Side-chain substitutions in a minibinder against a Paracoccaceae cupin protein

The site on this cupin domain-containing protein from Paracoccaceae posed a mixed chemical problem. Aromatic rings and prolines offered nonpolar surface to cover, but they lay among aspartates and polar backbone groups, which are costly to bury without a partner. All structures and outcomes described here came from computation, and none from measurement.

Target sequence: MSAVNRWVLGELMAGISDLRTIANVSTAQFEPMQIKGAVCDDVWWFNISFDEVSGRGSYLMIMAPGSFSAPHRHLGMEEFYVLDGEMVDFDGTIYGTGDFVSLKAGSQHQSTSPSGCKLIVTHHGKIRNLQPEEWDQAIDH

Starting binder, 80 residues: MTKRQKKKAVRKIGMKLFKKMGPDFNEIRPYTWWLIQDAGEADLKSISEVVEFAREFFKEMGLLSEKLDKALDEVKEELS

Structure prediction before any mutation:
Amino acid sequence: MSAVNRWVLGELMAGISDLRTIANVSTAQFEPMQIKGAVCDDVWWFNISFDEVSGRGSYLMIMAPGSFSAPHRHLGMEEFYVLDGEMVDFDGTIYGTGDFVSLKAGSQHQSTSPSGCKLIVTHHGKIRNLQPEEWDQAIDH
Amino acid sequence: MTKRQKKKAVRKIGMKLFKKMGPDFNEIRPYTWWLIQDAGEADLKSISEVVEFAREFFKEMGLLSEKLDKALDEVKEELS
């Protein structure tokens, strides 16, 4: 085995510190969220492990007071924990501080945050943003 | 008005409608997000024009109930 091969194998033996990301909602450097390249001025995030290509992973999110989320359908499970504040779902359900919410694949919703909220969000697959006609069809089914 | 200003105005209108209509707004609330996007691209010069754009939007979607129409009148007055 050559010295070059040993160096490659050494890189594959990275310790926990090289494989760990720590996020703290109080100190994270939030950035405006981008949806398909467009900057949102009412939703901020700090990426932890989210991968846009796979649609999997976690991030911290802040919804500003008075924000409205895009209506969307979950192609994989989405889970989130409300760290602070509240979020109101399209059916009137209120998620408040301390609530953990799990939304199975096939679910669709839209939410608003009248007073603002902070979340940790984990995706287990992609989402699809919906057009009005898609929303109406899903409700009928 | 800039794109950002128009979108912010619609979000404010949406929150006022949410408070005025309570549960009756939940059924139509998803459409507010599309209204926000459409207003951002429209040539609107004042808050009054944004409110009327919202009224026409809901009318075209078949969502302009008497309650929503009255709520929009009140919102327009409050934001004037």

In the starting model, binder helix 1 ran from the target's acidic D41 and D42 to its V88, T112 and P114. Helix 2 covered target F68, P71 and Q110 and reached W135 and D136. Each round made one substitution in the template, meaning the best design so far, and was compared with it.

Round 1. F18L left predicted binding essentially unchanged. In helix 1, the phenylalanine had rested against target V88, T112 and P114, whereas leucine only grazed the last two. Binder R11 picked up a contact with target F68. The ring appeared to be dispensable, but the substitution brought no advantage and was not kept.

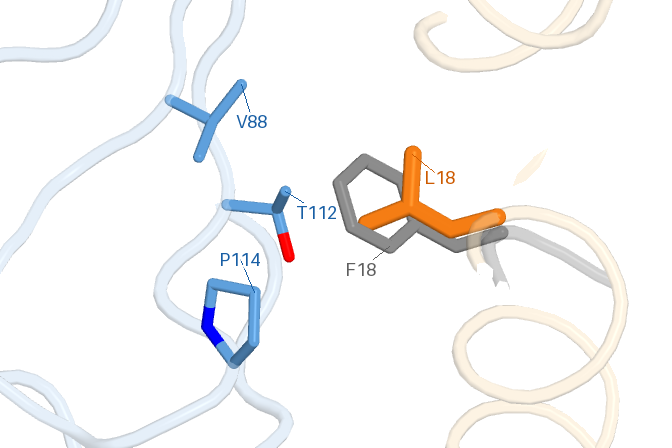
F18L beside target V88, T112 and P114, with the old side chain in gray, the new one in orange and target residues in blue. Throughout, dashed lines are the polar contacts of just the one model drawn; the text goes by what most predictions agree on, which may be fewer bonds.

Round 2. T32P came out far behind in the prediction. Proline touched target F68 as threonine had, but it lacks an amide hydrogen and may have distorted helix 2. Consistent with a shift, binder R29 lost F68 and its hydrogen bond to the target V88 backbone, and binder F18 lost target T112. New polar contacts from binder K7 and R11 did not compensate.

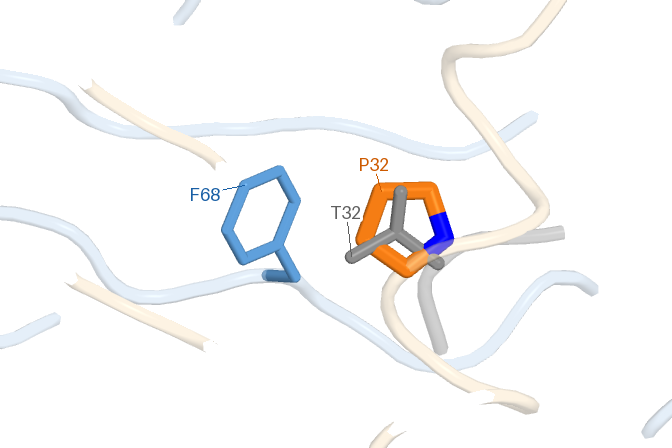
T32P with target F68.

Round 3. R4V made little difference to computed binding. The arginine, near the start of helix 1, had formed a salt bridge with target D41, which valine hardly reached. Elsewhere, binder M61 gained contact with target P132. The salt bridge probably contributed little, as is common for ion pairs exposed to water. The template retained R4.

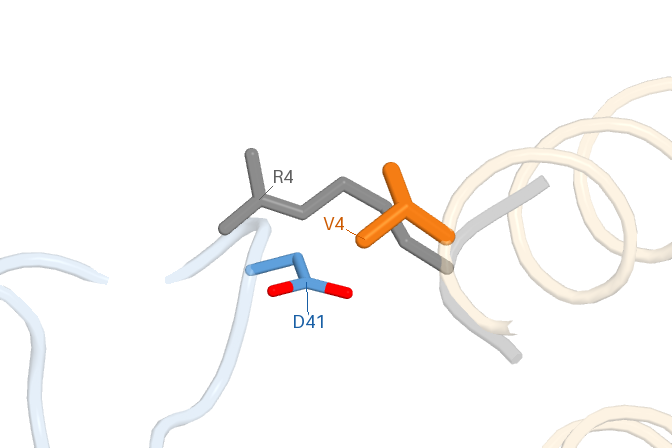
R4V with target D41.

Round 4. Y31N was strongly disfavored by the calculation, and the variant could not be placed reliably on the target. The tyrosine in helix 2 had lain against target P132 and W135 and hydrogen-bonded to D136. Asparagine can also form hydrogen bonds, but it probably lacked the reach and the broad ring face that this patch called for.

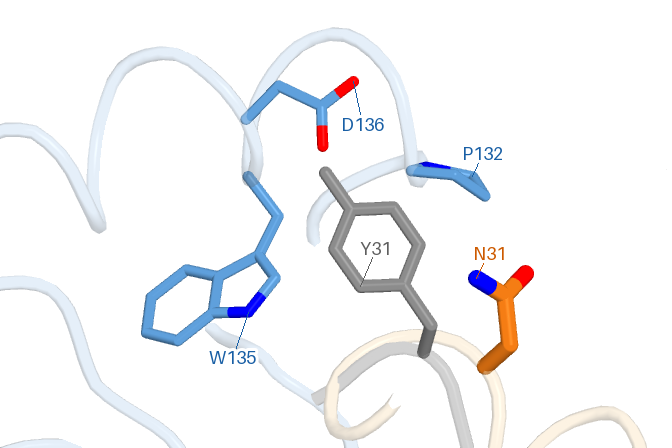
Y31N with target P132, W135 and D136.

Round 5. With M15F, computed binding went down sharply. Methionine had extended from helix 1 to target G66, F68, T112 and P114. Phenylalanine kept only G66 and P114, and binder R29 lost target Q110. Both side chains are hydrophobic, so shape was the likely difference: a flexible chain could follow a surface that a rigid ring could not.

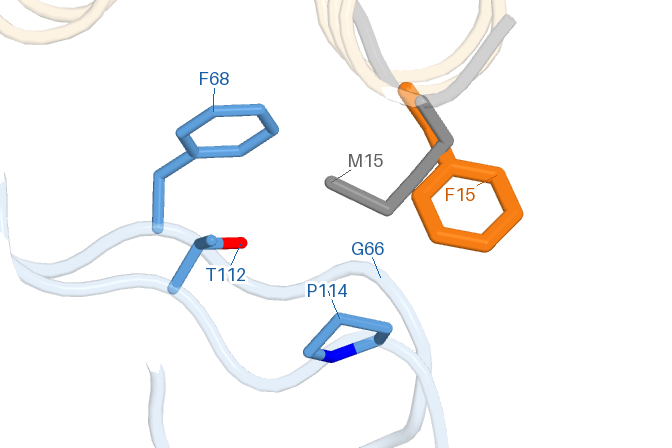
M15F with target G66, F68, T112 and P114.

Round 6. The W33M variant was expected to be a much weaker binder. The tryptophan in helix 2 had spanned target F68, S69, A70 and P71, and with methionine the model settled on no dependable binding arrangement. Nonpolar character alone seemed insufficient to replace a flat ring across this stretch.

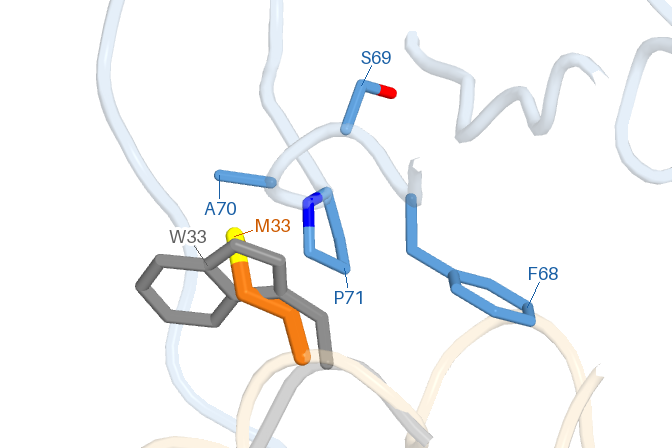
W33M laid onto the template's pose, with target F68, S69, A70 and P71.

Round 7. G14A reduced predicted binding. Glycine in helix 1 had only brushed target F68, and the added methyl group made full contact. However, binder R29 lost F68 and binder F18 lost target V88 and T112, although R29 gained a hydrogen bond to T112 and binder M61 reached target P132. Alanine usually stabilizes a helix, but here even a methyl group may have displaced neighboring contacts.

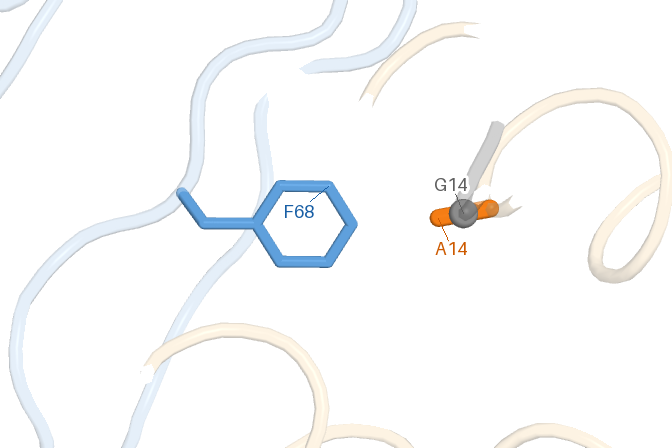
G14A with target F68.

Round 8. G14E fell far behind the template in the prediction, and its position on the target was uncertain. Glutamate brought both bulk and charge to the spot where glycine had skirted target F68. Together with the alanine result, this suggested that there was little room for any side chain.

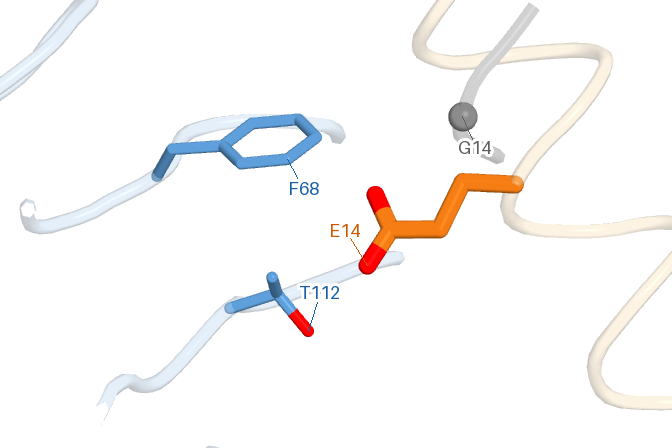
G14E with target F68 and T112.

Round 9. Predicted binding was greatly reduced by P30Y. The compact proline in helix 2 had nestled against target Q110 and W135, while the tyrosine variant yielded no trustworthy complex. The larger ring may not have fitted, or the helix may have relied on proline's backbone constraint; the result did not distinguish the two.

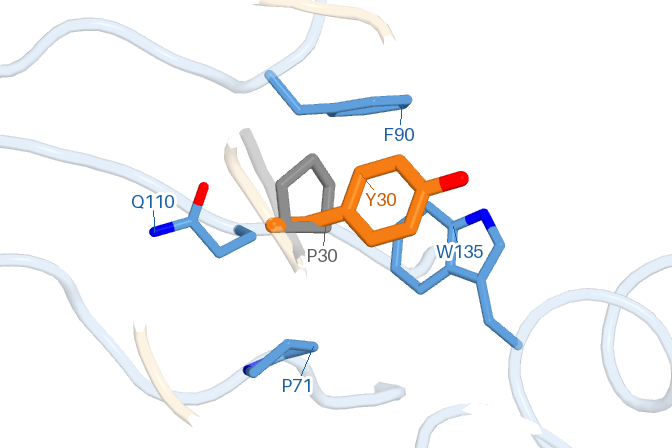
P30Y with target P71, F90, Q110 and W135.

Round 10. R29A came out ahead in the prediction and became the template. The arginine in helix 2 had contacted target F68, Q110 and T112 and hydrogen-bonded to the backbone of V88 and D89. Alanine touched only target F90. Binder F25 now met target F68, and binder N26 lay against target D91 and hydrogen-bonded to its backbone, although binder F18 lost target T112. Arginine's contacts may not have repaid the cost of confining a long, charged side chain, and its removal seemingly let the neighbors settle in.

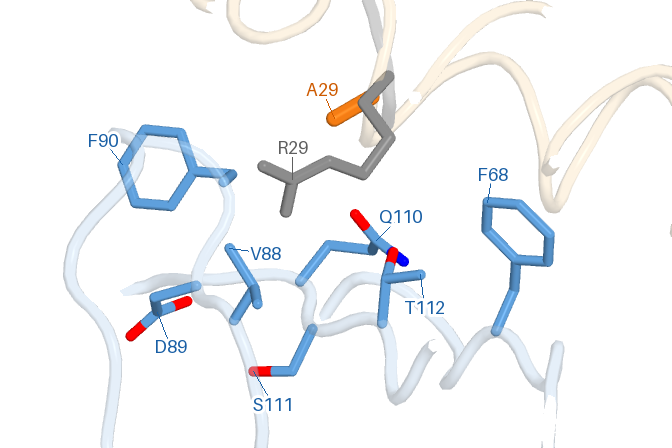
R29A with target F68, V88, D89, F90, Q110, S111 and T112.

Round 11. R11K was neither favored nor disfavored by the calculation. In the new template, this helix 1 arginine formed a salt bridge with target D42 and touched F68. Lysine, also long and positively charged, reproduced those contacts. The template was left as it was.

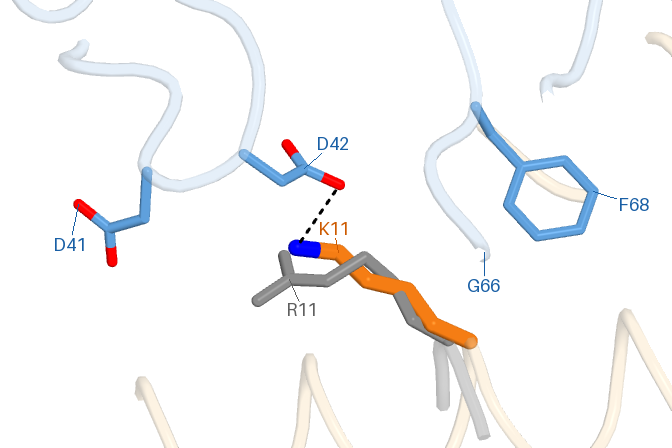
R11K with target D41, D42, G66 and F68.

Round 12. Computed binding stayed about level with S46D, which was not carried forward. Neither residue at this binder loop position made lasting contact with the target. The hydrogen bond from binder Y31 to target D136 disappeared without evident cost, hinting that the tyrosine's ring mattered more than its hydroxyl.

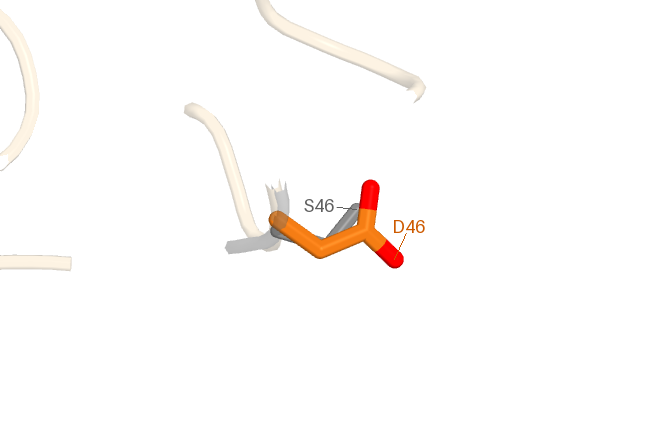
S46D, with no target residue near enough to be drawn.

Round 13. R11Q was expected to be a weaker binder than the template. Glutamine replaced the salt bridge to target D42 with a hydrogen bond and gave up the contacts with the D42 and F68 surfaces. Binder K7 formed its own salt bridge to D42. The shorter side chain may have supported this part of the interface less well, though the contacts did not establish the cause.

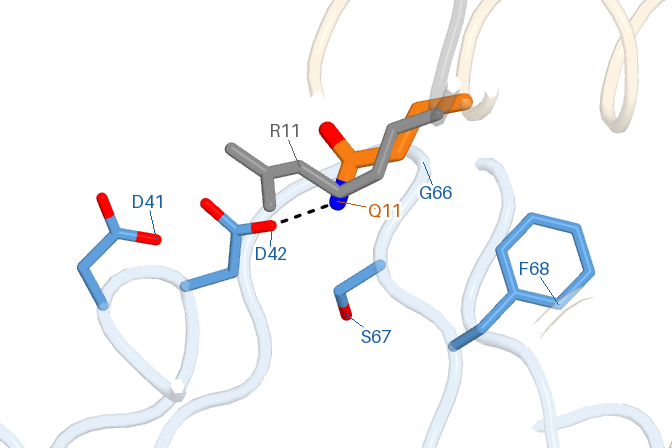
R11Q with target D41, D42, G66, S67 and F68.

Round 14. W33Y came out roughly even in the prediction. Tyrosine preserved the contacts with target F68, S69, A70 and P71, though not the one tryptophan made with target I35 in this template. Binder A29 lost target F90, and binder N26 lost its hydrogen bond to target D91. Set beside the methionine result, this pointed to an aromatic ring as the key feature. W33 was retained.

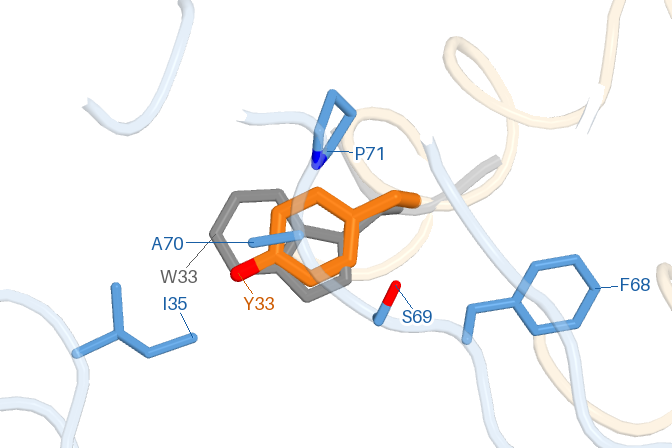
W33Y with target I35, F68, S69, A70 and P71.

Round 15. A29Q improved predicted binding and became the template. Where alanine had touched target F90, glutamine contacted F68 and T112 and hydrogen-bonded to Q110 and the V88 backbone. Binder N26 gave up its contacts with target F90 and D91. Glutamine thus recovered much of the original arginine's interaction with a shorter, neutral side chain, which plausibly made it easier to accommodate.

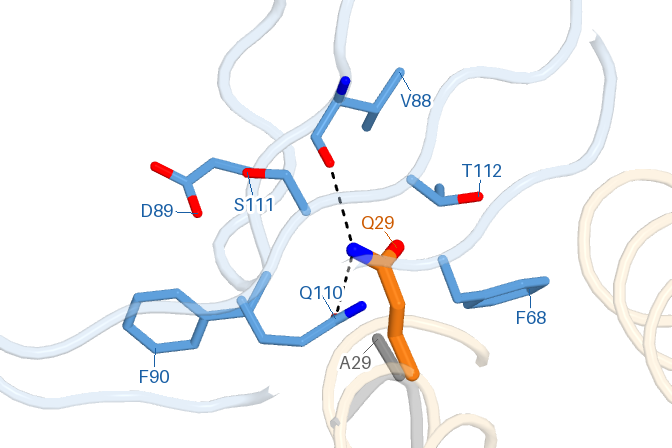
A29Q with target F68, V88, D89, F90, Q110, S111 and T112.

Round 16. R11E left computed binding about the same and was not adopted. Salt bridges to target D41 and D42 gave way to a negative charge close to D42, and binder I36 lost target F68. Binder K7 and K8 both paired with D42, however, and may have offset the repulsion. Positive charge at position 11 was therefore not essential in this template, and the contacts did not fully explain why glutamine had fared worse in the previous one.

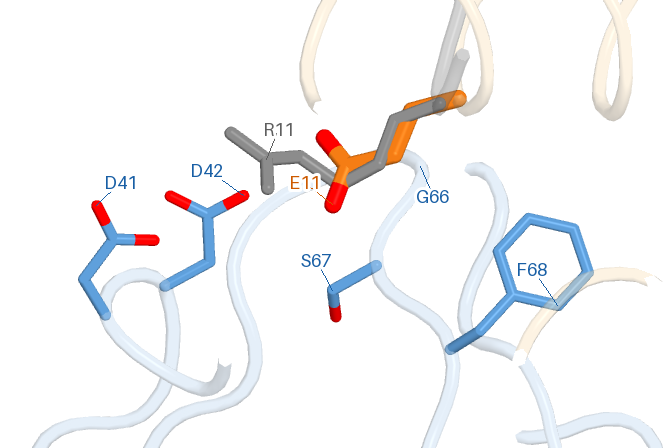
R11E with target D41, D42, G66, S67 and F68.

Round 17. The calculation heavily disfavored Q29F. The ring contacted target F68, D89, F90, Q110, S111 and T112, but it could not replace glutamine's hydrogen bonds. Binder P30 lost target F90 and Q110, while binder N26 regained target D91. Despite its broad contact, phenylalanine probably crowded the site and covered polar groups without satisfying them.

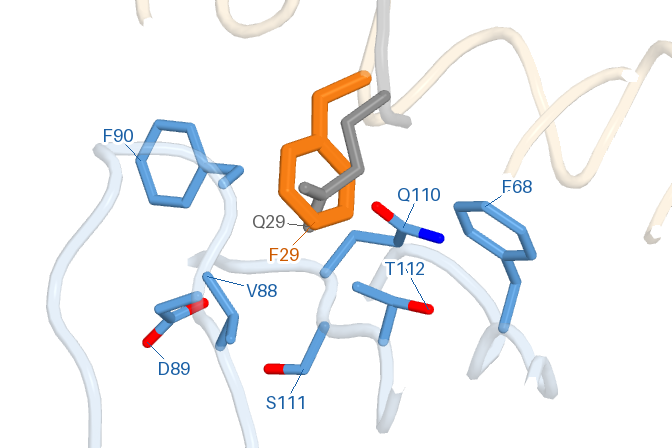
Q29F with target F68, V88, D89, F90, Q110, S111 and T112.

Round 18. W33K caused a large drop in computed binding, and no well-defined complex emerged. A flexible, charged chain had replaced the ring that covered target F68 through P71. Of the replacements tried here, only aromatic tyrosine held its ground, which supported the need for a flat surface.

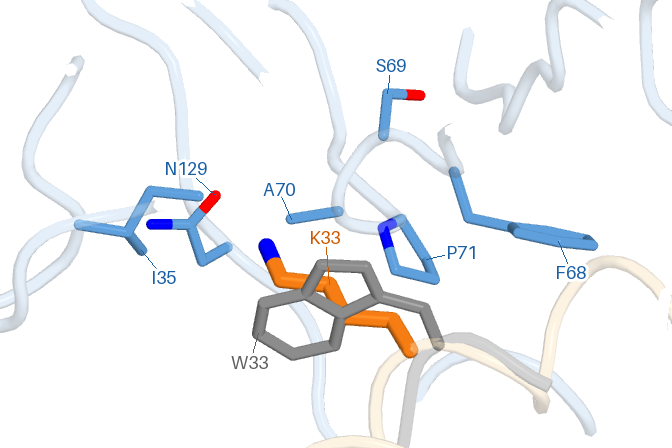
W33K laid onto the template's pose, with target I35, F68, S69, A70, P71 and N129.

Round 19. With R4K, predicted binding was effectively unchanged. Lysine touched target D41 without forming the salt bridge, and binder N26 gained contacts with target F90 and D91. As with valine, losing this ion pair appeared to cost little. The template was not replaced.

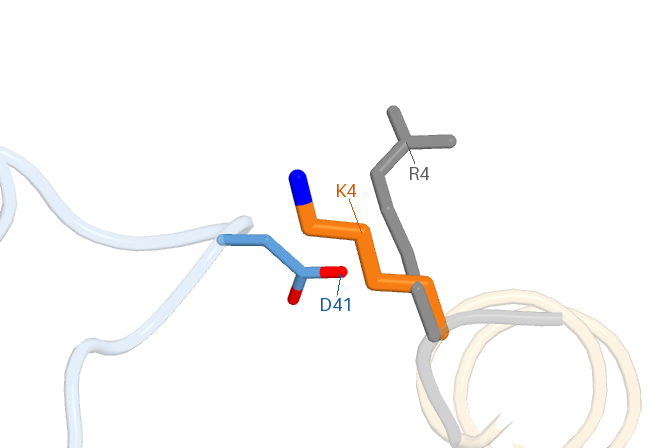
R4K with target D41.

The best design overall was the template from round 15, which differed from the start only by R29Q, reached by way of alanine. It came out far ahead of the starting design in the prediction, and its interface was modelled with confidence.

Final binder: MTKRQKKKAVRKIGMKLFKKMGPDFNEIQPYTWWLIQDAGEADLKSISEVVEFAREFFKEMGLLSEKLDKALDEVKEELS

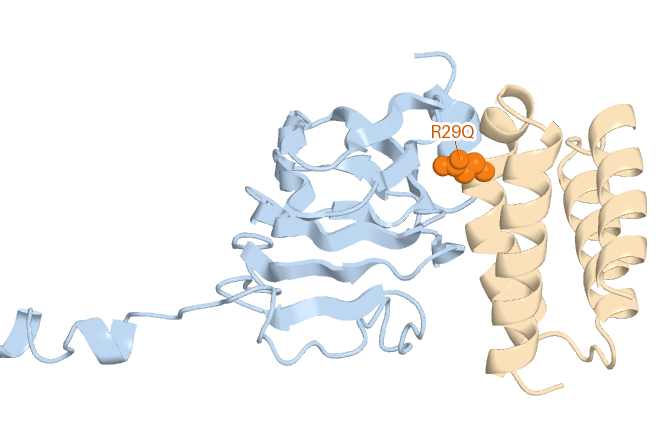
The final complex, with the target in pale blue, the binder in pale orange and the substituted side chain, R29Q, as orange spheres.

The predictions favored an interface carried by binder helix 2, supported by the middle of helix 1. Position 29 was best served by a neutral, medium-length side chain able to hydrogen-bond to target Q110 and the V88 backbone; glutamine surpassed alanine, and the bulkier arginine and phenylalanine fared poorly. Aromatic rings were favored at binder position 33, over target F68 to P71, and at position 31, against target W135. Binder W34 also made extensive contact, with target P71, L130 to P132 and W135, but was never varied. The calculation preferred compact proline at binder position 30, glycine at 14 and flexible methionine at 15.

Binder positions 4, 18 and 46 tolerated the substitutions tried, and position 11 accepted lysine or glutamate, though not glutamine, so individual salt bridges to target D41 and D42 appeared secondary. The changes to avoid, according to the predictions, were added bulk at binder position 14, aromatic rings at 15, 29 or 30, proline at 32, and loss of the ring at 31 or 33.